# A nanobody against PhzB2

A tyrosine on a strand of PhzB2, a phenazine biosynthesis protein from Pseudomonas aeruginosa, sat at the heart of this site, where the starting nanobody's framework, CDR2 and CDR3 converged. All structures and binding outcomes here were computed, and none was measured.

Target sequence: MLDNAIPQGFEDAVELRRKNRETVVKYMNTKGQDRLRRHELFVEDGCGGLWTTDTGSPIVIRGKDKLAEHAVWSLKCFPDWEWYNIKVFETDDPNHFWVECDGHGKILFPGYPEGYYENHFLHSFELDDGKIKRNREFMNVFQQLRALSIPVPQIKREGIPT

Starting nanobody: EVQLVESGGGLVQAGGSLRLFCAASGFTFSDSRISWLRQAPGKRREWVALINEIEKPFYADSVKDRFTISRDNAKNTVSLQMNSLKPEDTAIYFCARNRGGGAGSNDELYDYWGQGTQVTVSS

Predicted starting complex, target first:
Amino acid sequence: MLDNAIPQGFEDAVELRRKNRETVVKYMNTKGQDRLRRHELFVEDGCGGLWTTDTGSPIVIRGKDKLAEHAVWSLKCFPDWEWYNIKVFETDDPNHFWVECDGHGKILFPGYPEGYYENHFLHSFELDDGKIKRNREFMNVFQQLRALSIPVPQIKREGIPT
Amino acid sequence: EVQLVESGGGLVQAGGSLRLFCAASGFTFSDSRISWLRQAPGKRREWVALINEIEKPFYADSVKDRFTISRDNAKNTVSLQMNSLKPEDTAIYFCARNRGGGAGSNDELYDYWGQGTQVTVSS
């Protein structure tokens, strides 16, 4: 009498996770002028941004149209940006992924001297049927401040075993 | 003791080429980021180029496409190939180790400096 079929939710979750992972990988591998079309990986009302800021409040870009506008700005300010050492981590939620990576490039913010910027990153991705609902970038804000020639006080570490 | 020693400076005519070298010792060179900076008379020191630990080069806009930075981890050296030199490239060139993951004209981004090598470009 027992049904031998695999529960529908299980098979859907496996396929959904695979589809979502493909989108995350495509996002992280987007380079150069292709960045101008990266908003196409998002749902219409999707958002992305920087969660670790110097103010403590996230900088969030909401909606596909705003993400497209932001990409124009991003290419001017980070003209040669690259992600590398990319590691994608699945979670028990097929709609949620984490990525560890590094990134480097020139940083050209208006009003600041030109510089070189590198950092270590965590990216969170929340997806809906193969499209990004929310991307969150987490990084060491002090690295960006230094790259912009903004003074950053040092923590005194005498007596700390390292 | 961390040491950085520049060489290869000299006098060259505009349009000419020159190659600078930076010899490093006293630290794990392959883990480092190394920059070239320059200081013209009466001017502030400015960032020229960086090569990071995975050998990826980055350049100030003023020298992009004319200068090439490279490293040789077996010899603990960084070099700066300077082509199509202009009189405004005249400066003392410094090799510096980046303190962390940033580079730019702010001297606090660097923890060790060479003594510098003079480059003079005549018109």

Numbering runs sequentially along each chain, without an antibody scheme. The tyrosine, target Y116, lay against binder W47, L50, F58 and A103 and hydrogen-bonded to N52. Around it, binder R33, K56 and D61 formed salt bridges with target E118, E82 and K106, respectively. Each mutant was built on and compared with the reference, meaning the best design up to that point.

## CDR3 and the end of CDR2

The swap S105A replaced a CDR3 serine that had no lasting contact with the target. The computed call for binding was flat, and the reference stayed. The alanine only grazed target P113, E114 and S149, while binder I54 slipped off target H104. The serine hydroxyl apparently contributed little.

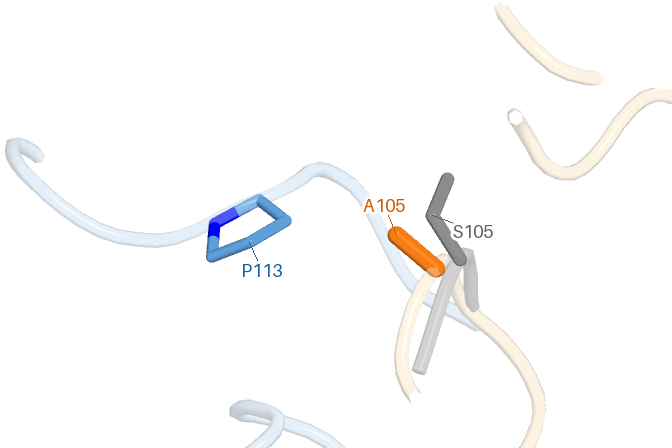
S105A beside target P113, with the old side chain in gray, the new in orange and the target in blue. Throughout, dashed lines are the polar contacts of just the one model drawn; the text counts only contacts that most of the models share.

Y59F removed the hydroxyl from a CDR2 tyrosine whose backbone hydrogen-bonded to target K106. The mutant showed a predicted loss in affinity and was set aside. That bond survived, and binder F58 and A60 gained packing on target K106 and E114, but binder G101 lost its backbone bond to target E118. The lost bond may have mattered, though the contacts did not explain how the hydroxyl affected it.

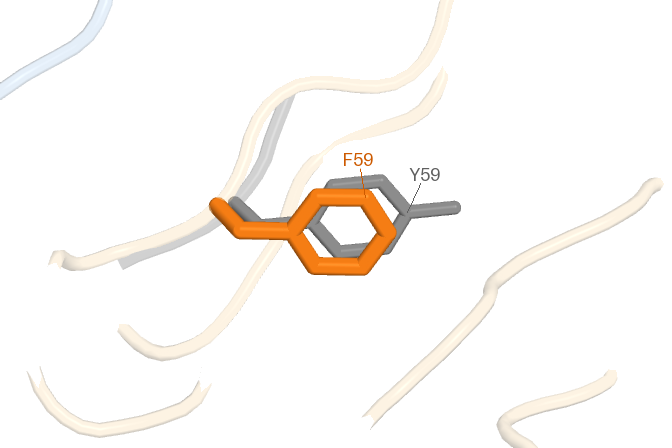
Y59F, with no target residue near enough to draw.

E55S, G102V, S105A and D111A came together. Of the old residues, only G102 reached the target, brushing Y116 and A147. By the model's account, the set likely enhanced binding, and it became the reference. V102 nestled against Q143, R146 and A147 on a target helix, A105 made only glancing contacts, and S55 and A111 stayed clear. Filling the space beside the helix was a plausible cause, especially as S105A alone had been neutral, but G102V was never isolated.

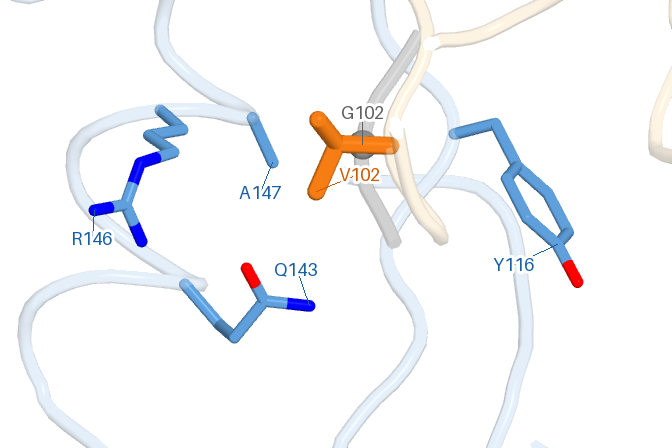
G102V among target Y116, Q143, R146 and A147.

E108A removed a CDR3 charge that had no stable partner on the target. Modelled binding was on par with the reference, so the swap was not kept. The alanine found no partner either, suggesting that this position lay outside the working interface.

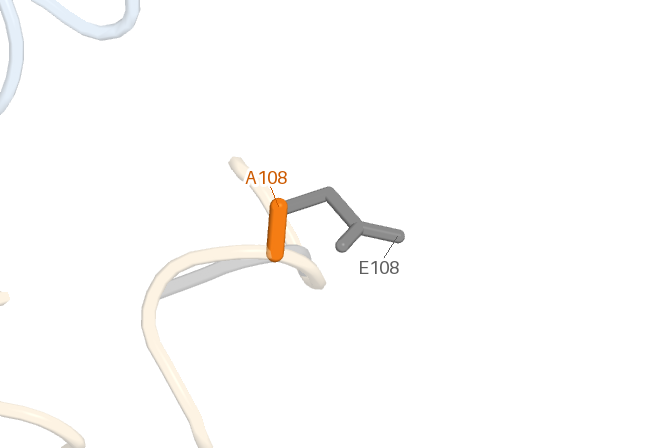
E108A, with no target residue within drawing range.

## The strand face and the neighbouring helix

F58L and Y59S replaced adjacent aromatics in CDR2. F58 had rested on target D80, H104, G105 and Y116, and the Y59 backbone had bonded to target K106. The prediction put binding far down, and the pair was dropped. No reliable pose emerged. Leucine may have covered too little of the surface under the flat ring, although Y59S could also have contributed.

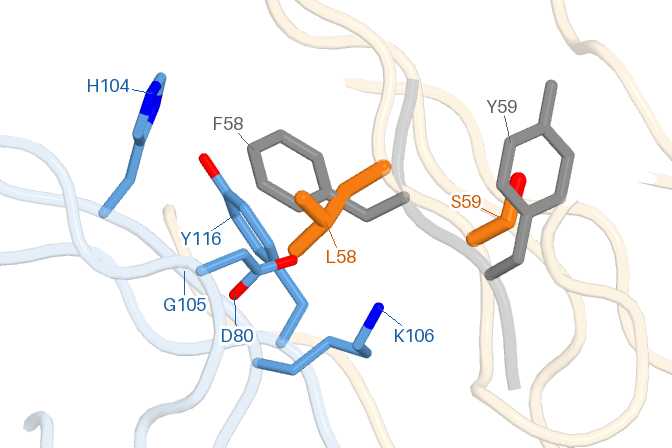
F58L and Y59S with target D80, H104, G105, K106 and Y116.

G101R and A105T altered a glycine paired backbone to backbone with target E118 and an alanine skimming target P113, E114 and S149. Expected affinity fell below that of the reference, which was retained. R101 kept the backbone bond and added packing and a salt bridge with E118, while T105 remained peripheral. However, binder V102, L109 and D61 lost packing on target Q143, R146 and E114, respectively. The added bulk perhaps shifted CDR3 against the helix, costing more than the salt bridge returned.

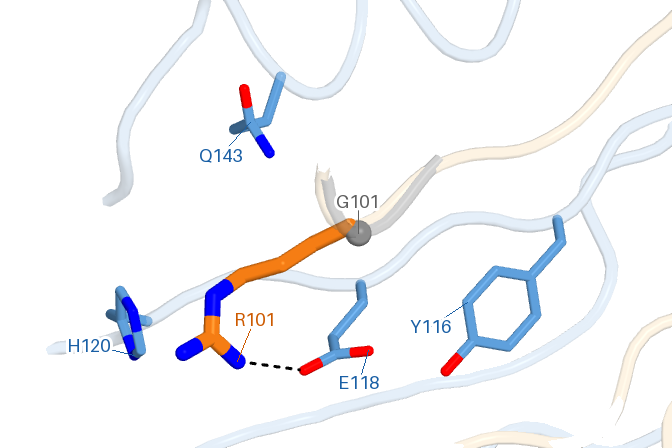
G101R with target Y116, E118, H120 and Q143.

Y59K was paired with A103Y. The Y59 backbone had bonded to target K106, and A103 had both packed against target Y116 and paired with its backbone. The model indicated that binding was likely much diminished, and neither swap was kept. The binder could not be placed with confidence. A tyrosine may not have fitted where the backbones ran so close, but its effect was inseparable from the lysine's.

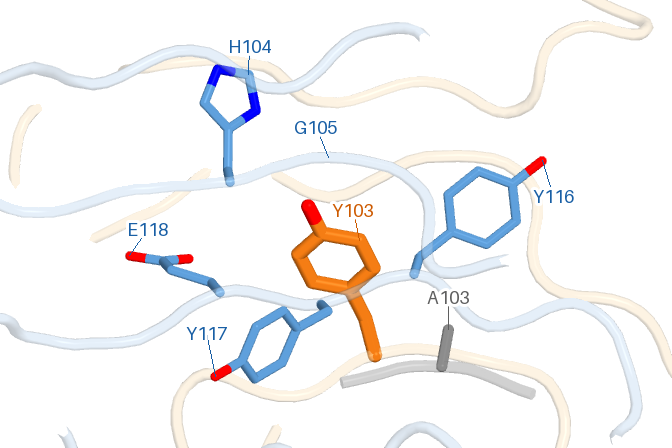
A103Y with target H104, G105, Y116, Y117 and E118.

F58M and L109Q changed the ring lying over target D80, H104, G105 and Y116 and the leucine leaning on target R146. Predicted binding was worse than for the reference, so both were discarded. M58 packed against G105, K106 and Y116 but left D80 and H104, and Q109 hydrogen-bonded to the R146 backbone. Binder N52 also lost its bonds to target H104 and Y116. Either swap may have given up useful nonpolar packing, and the ring possibly helped keep N52 aligned.

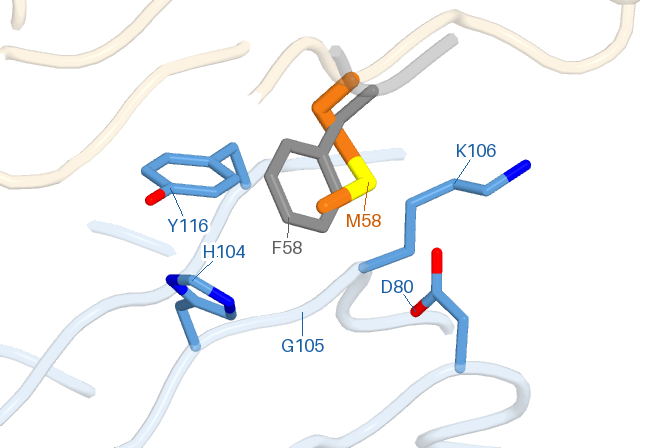
F58M with target D80, H104, G105, K106 and Y116.

E53Y and V102K replaced a glutamate near the like charge of target E118 and the valine seated on target Q143, R146 and A147. The computed call was a steep drop in binding, and the reference stood. The pose was too uncertain to interpret. A lysine beside R146 could have traded packing for repulsion, though the new tyrosine may have shared responsibility.

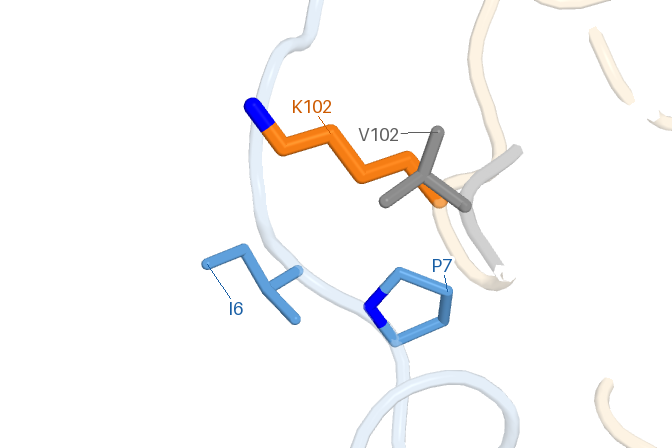
V102K with target I6 and P7, the old binder overlaid on the new pose.

E53K changed that same glutamate alone, again removing the acid beside target E118. The binder showed a predicted gain in affinity and became the reference. K53 made no persistent target contact, so the likely benefit was relief from repulsion, perhaps helped by longer-range attraction.

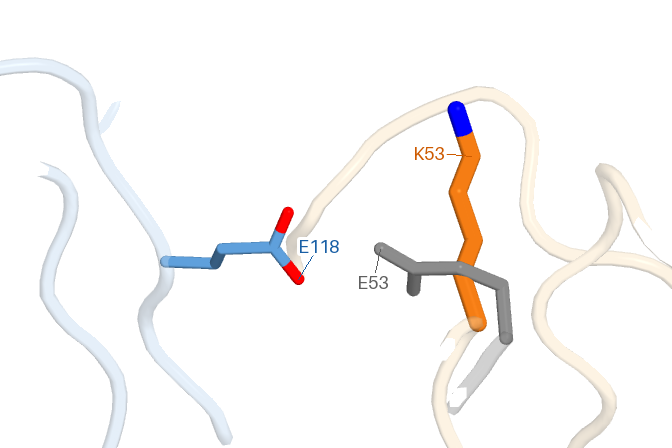
E53K and target E118.

## The flanks of CDR3

I34M and G104S changed a CDR1 residue with no regular target contact and a CDR3 glycine that lightly touched target E114 and G115. According to the model, they likely had no net effect on binding, and they were not carried forward. S104 hydrogen-bonded to target S149 and binder R33 gained packing on target E118, but binder A103 lost its packing on target Y116. These changes may have cancelled.

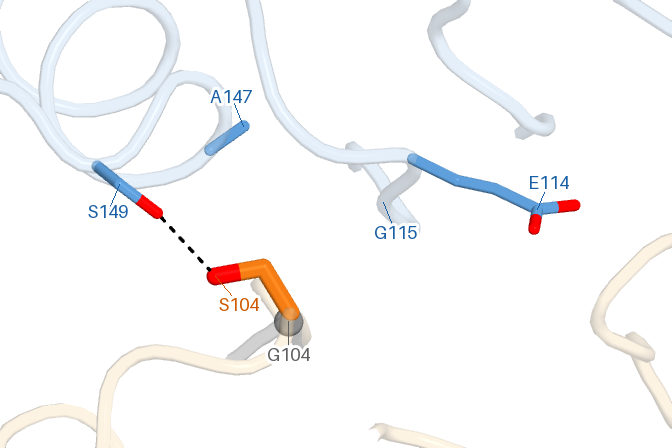
G104S with target E114, G115, A147 and S149.

V102G and L109D replaced the valine against target Q143, R146 and A147 and the leucine against R146. Modelled binding was far worse than for the reference, and the mutant was abandoned. It gave no dependable pose. Although aspartate can pair with arginine, the result suggested that this helix needed nonpolar cover from one or both positions.

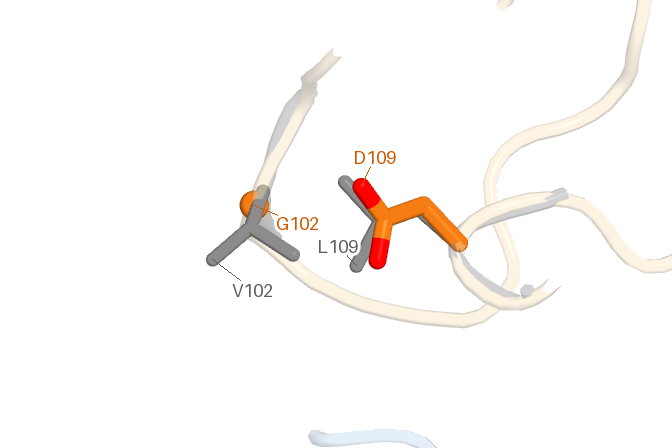
V102G and L109D, the old binder overlaid on the new pose, with no target residue close enough to draw.

R99K, at a position with no sustained target contact, was combined with G104S, at the glycine skirting target E114 and G115. The prediction put binding slightly up, and both swaps entered the reference. Again S104 bonded to target S149 and binder A103 lost packing on target Y116, while this time binder W47 gained packing on target G115. K99 stayed off the target. Since G104S had been neutral alongside I34M, the small gain could not be assigned to its hydrogen bond alone.

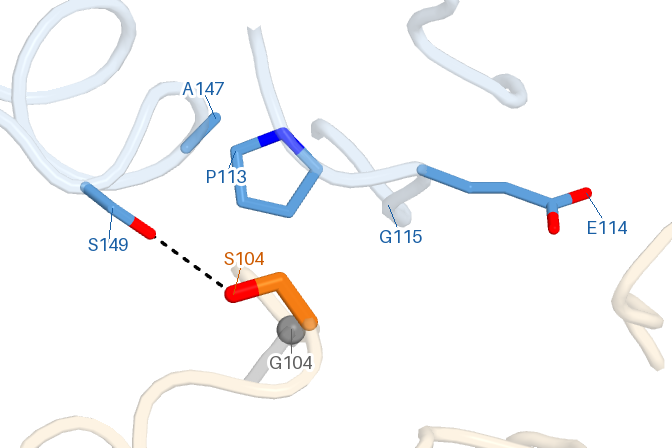
G104S with target P113, E114, G115, A147 and S149.

## The rim and centre of the site

I54D put an acid in place of the CDR2 isoleucine resting on target Y84. The mutant showed a large loss in computed affinity and was rejected. D54 held no contact, binder N52 lost its bonds to target H104 and Y116, and binder K56 came off H104. Replacing a nonpolar contact with a charge that prefers water probably unsettled this stretch of CDR2.

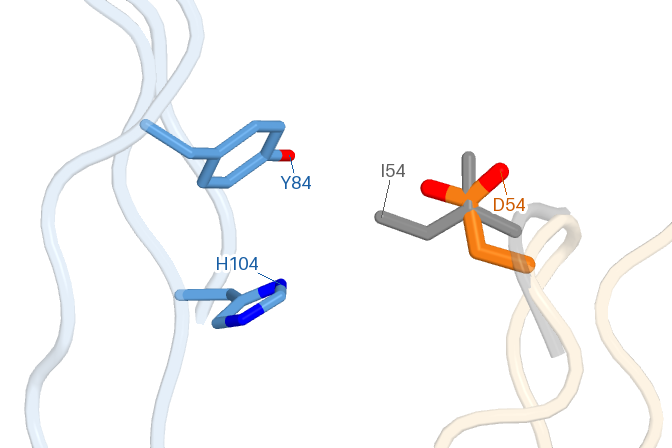
I54D with target Y84 and H104.

N106T changed a CDR3 asparagine that just reached target S149. The model suggested that binding was likely unchanged, and the reference remained. T106 hydrogen-bonded to S149, and binder F58 and D61 gained packing on target K106 and E114. A bond at the rim may have been worth little more than the bonds to water it replaced.

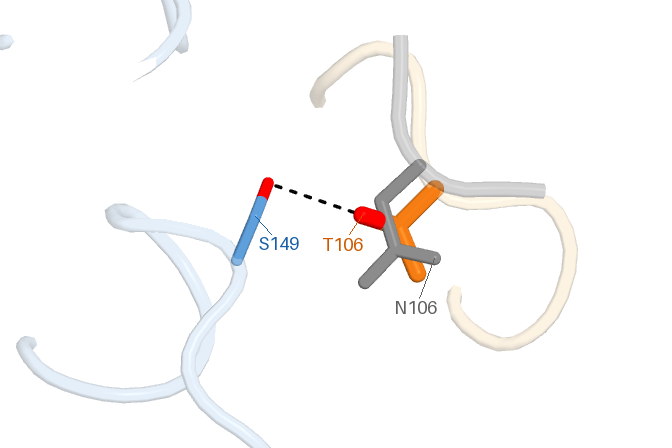
N106T beside target S149.

F58Y, Y59E, G101N and V102L arrived together. F58 had covered target D80, H104, G105 and Y116, the Y59 and G101 backbones had bonded to target K106 and E118, and V102 had sat on the helix. Predicted binding was far poorer than for the reference, and none was kept. Y58 hydrogen-bonded to H104 but packed only on Y116, while E59 kept its backbone bond. N101 exchanged its backbone pairing for packing on E118 and a bond to target Q143, and L102 met target Y117, Q143 and R146. Despite some new framework contacts, binder R33 lost its salt bridge and N52 its hydrogen bonds. The polar network seemed disrupted, with no single swap identifiable as the cause.

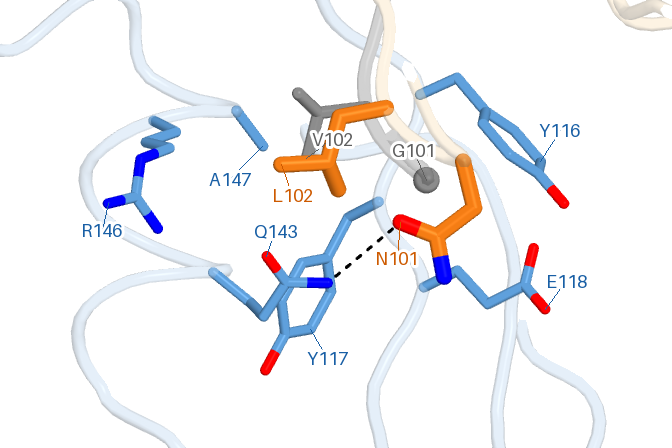
V102L and G101N with target Y116, Y117, E118, Q143, R146 and A147.

## The whole interface

The best design carried E53K, E55S, R99K, G102V, G104S, S105A and D111A. It was predicted to bind far better than the start, with a confidently modelled interface.

Final nanobody: EVQLVESGGGLVQAGGSLRLFCAASGFTFSDSRISWLRQAPGKRREWVALINKISKPFYADSVKDRFTISRDNAKNTVSLQMNSLKPEDTAIYFCARNKGGVASANDELYAYWGQGTQVTVSS

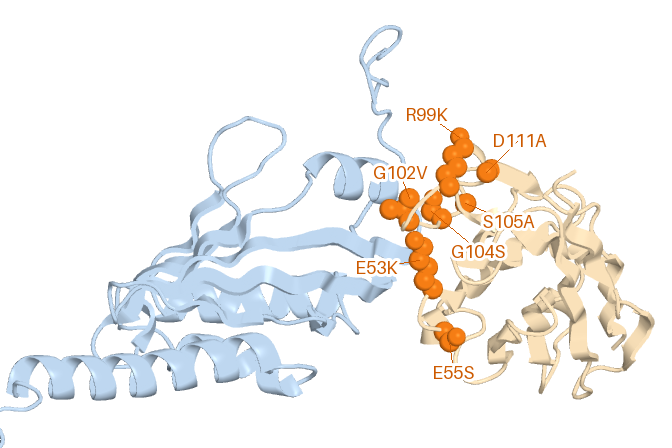
The final complex, with the target in pale blue, the binder in pale orange and side chains differing from the start as orange spheres.

The predictions favored nonpolar cover of the target's strands: binder W47, L50 and a phenylalanine at 58 around target Y116, and a hydrophobe at 54 on target Y84. Binder N52 supplied hydrogen bonds, and R33, K56 and D61 supplied salt bridges. In CDR3, the favored designs had small residues at 101 and 103 pairing with the target backbone, valine at 102 against the helix, and leucine retained at 109. Lysine was preferred to glutamate at binder 53, near target E118, and tyrosine to phenylalanine at 59.

They disfavored an acid at binder 54 and, on evidence from combined swaps only, charge at 102, polar residues at 109, bulk at 101 or 103, and replacement of F58. Extra hydrogen bonds to target S149 brought little predicted benefit, and new polar contacts did not make up for disturbed central packing.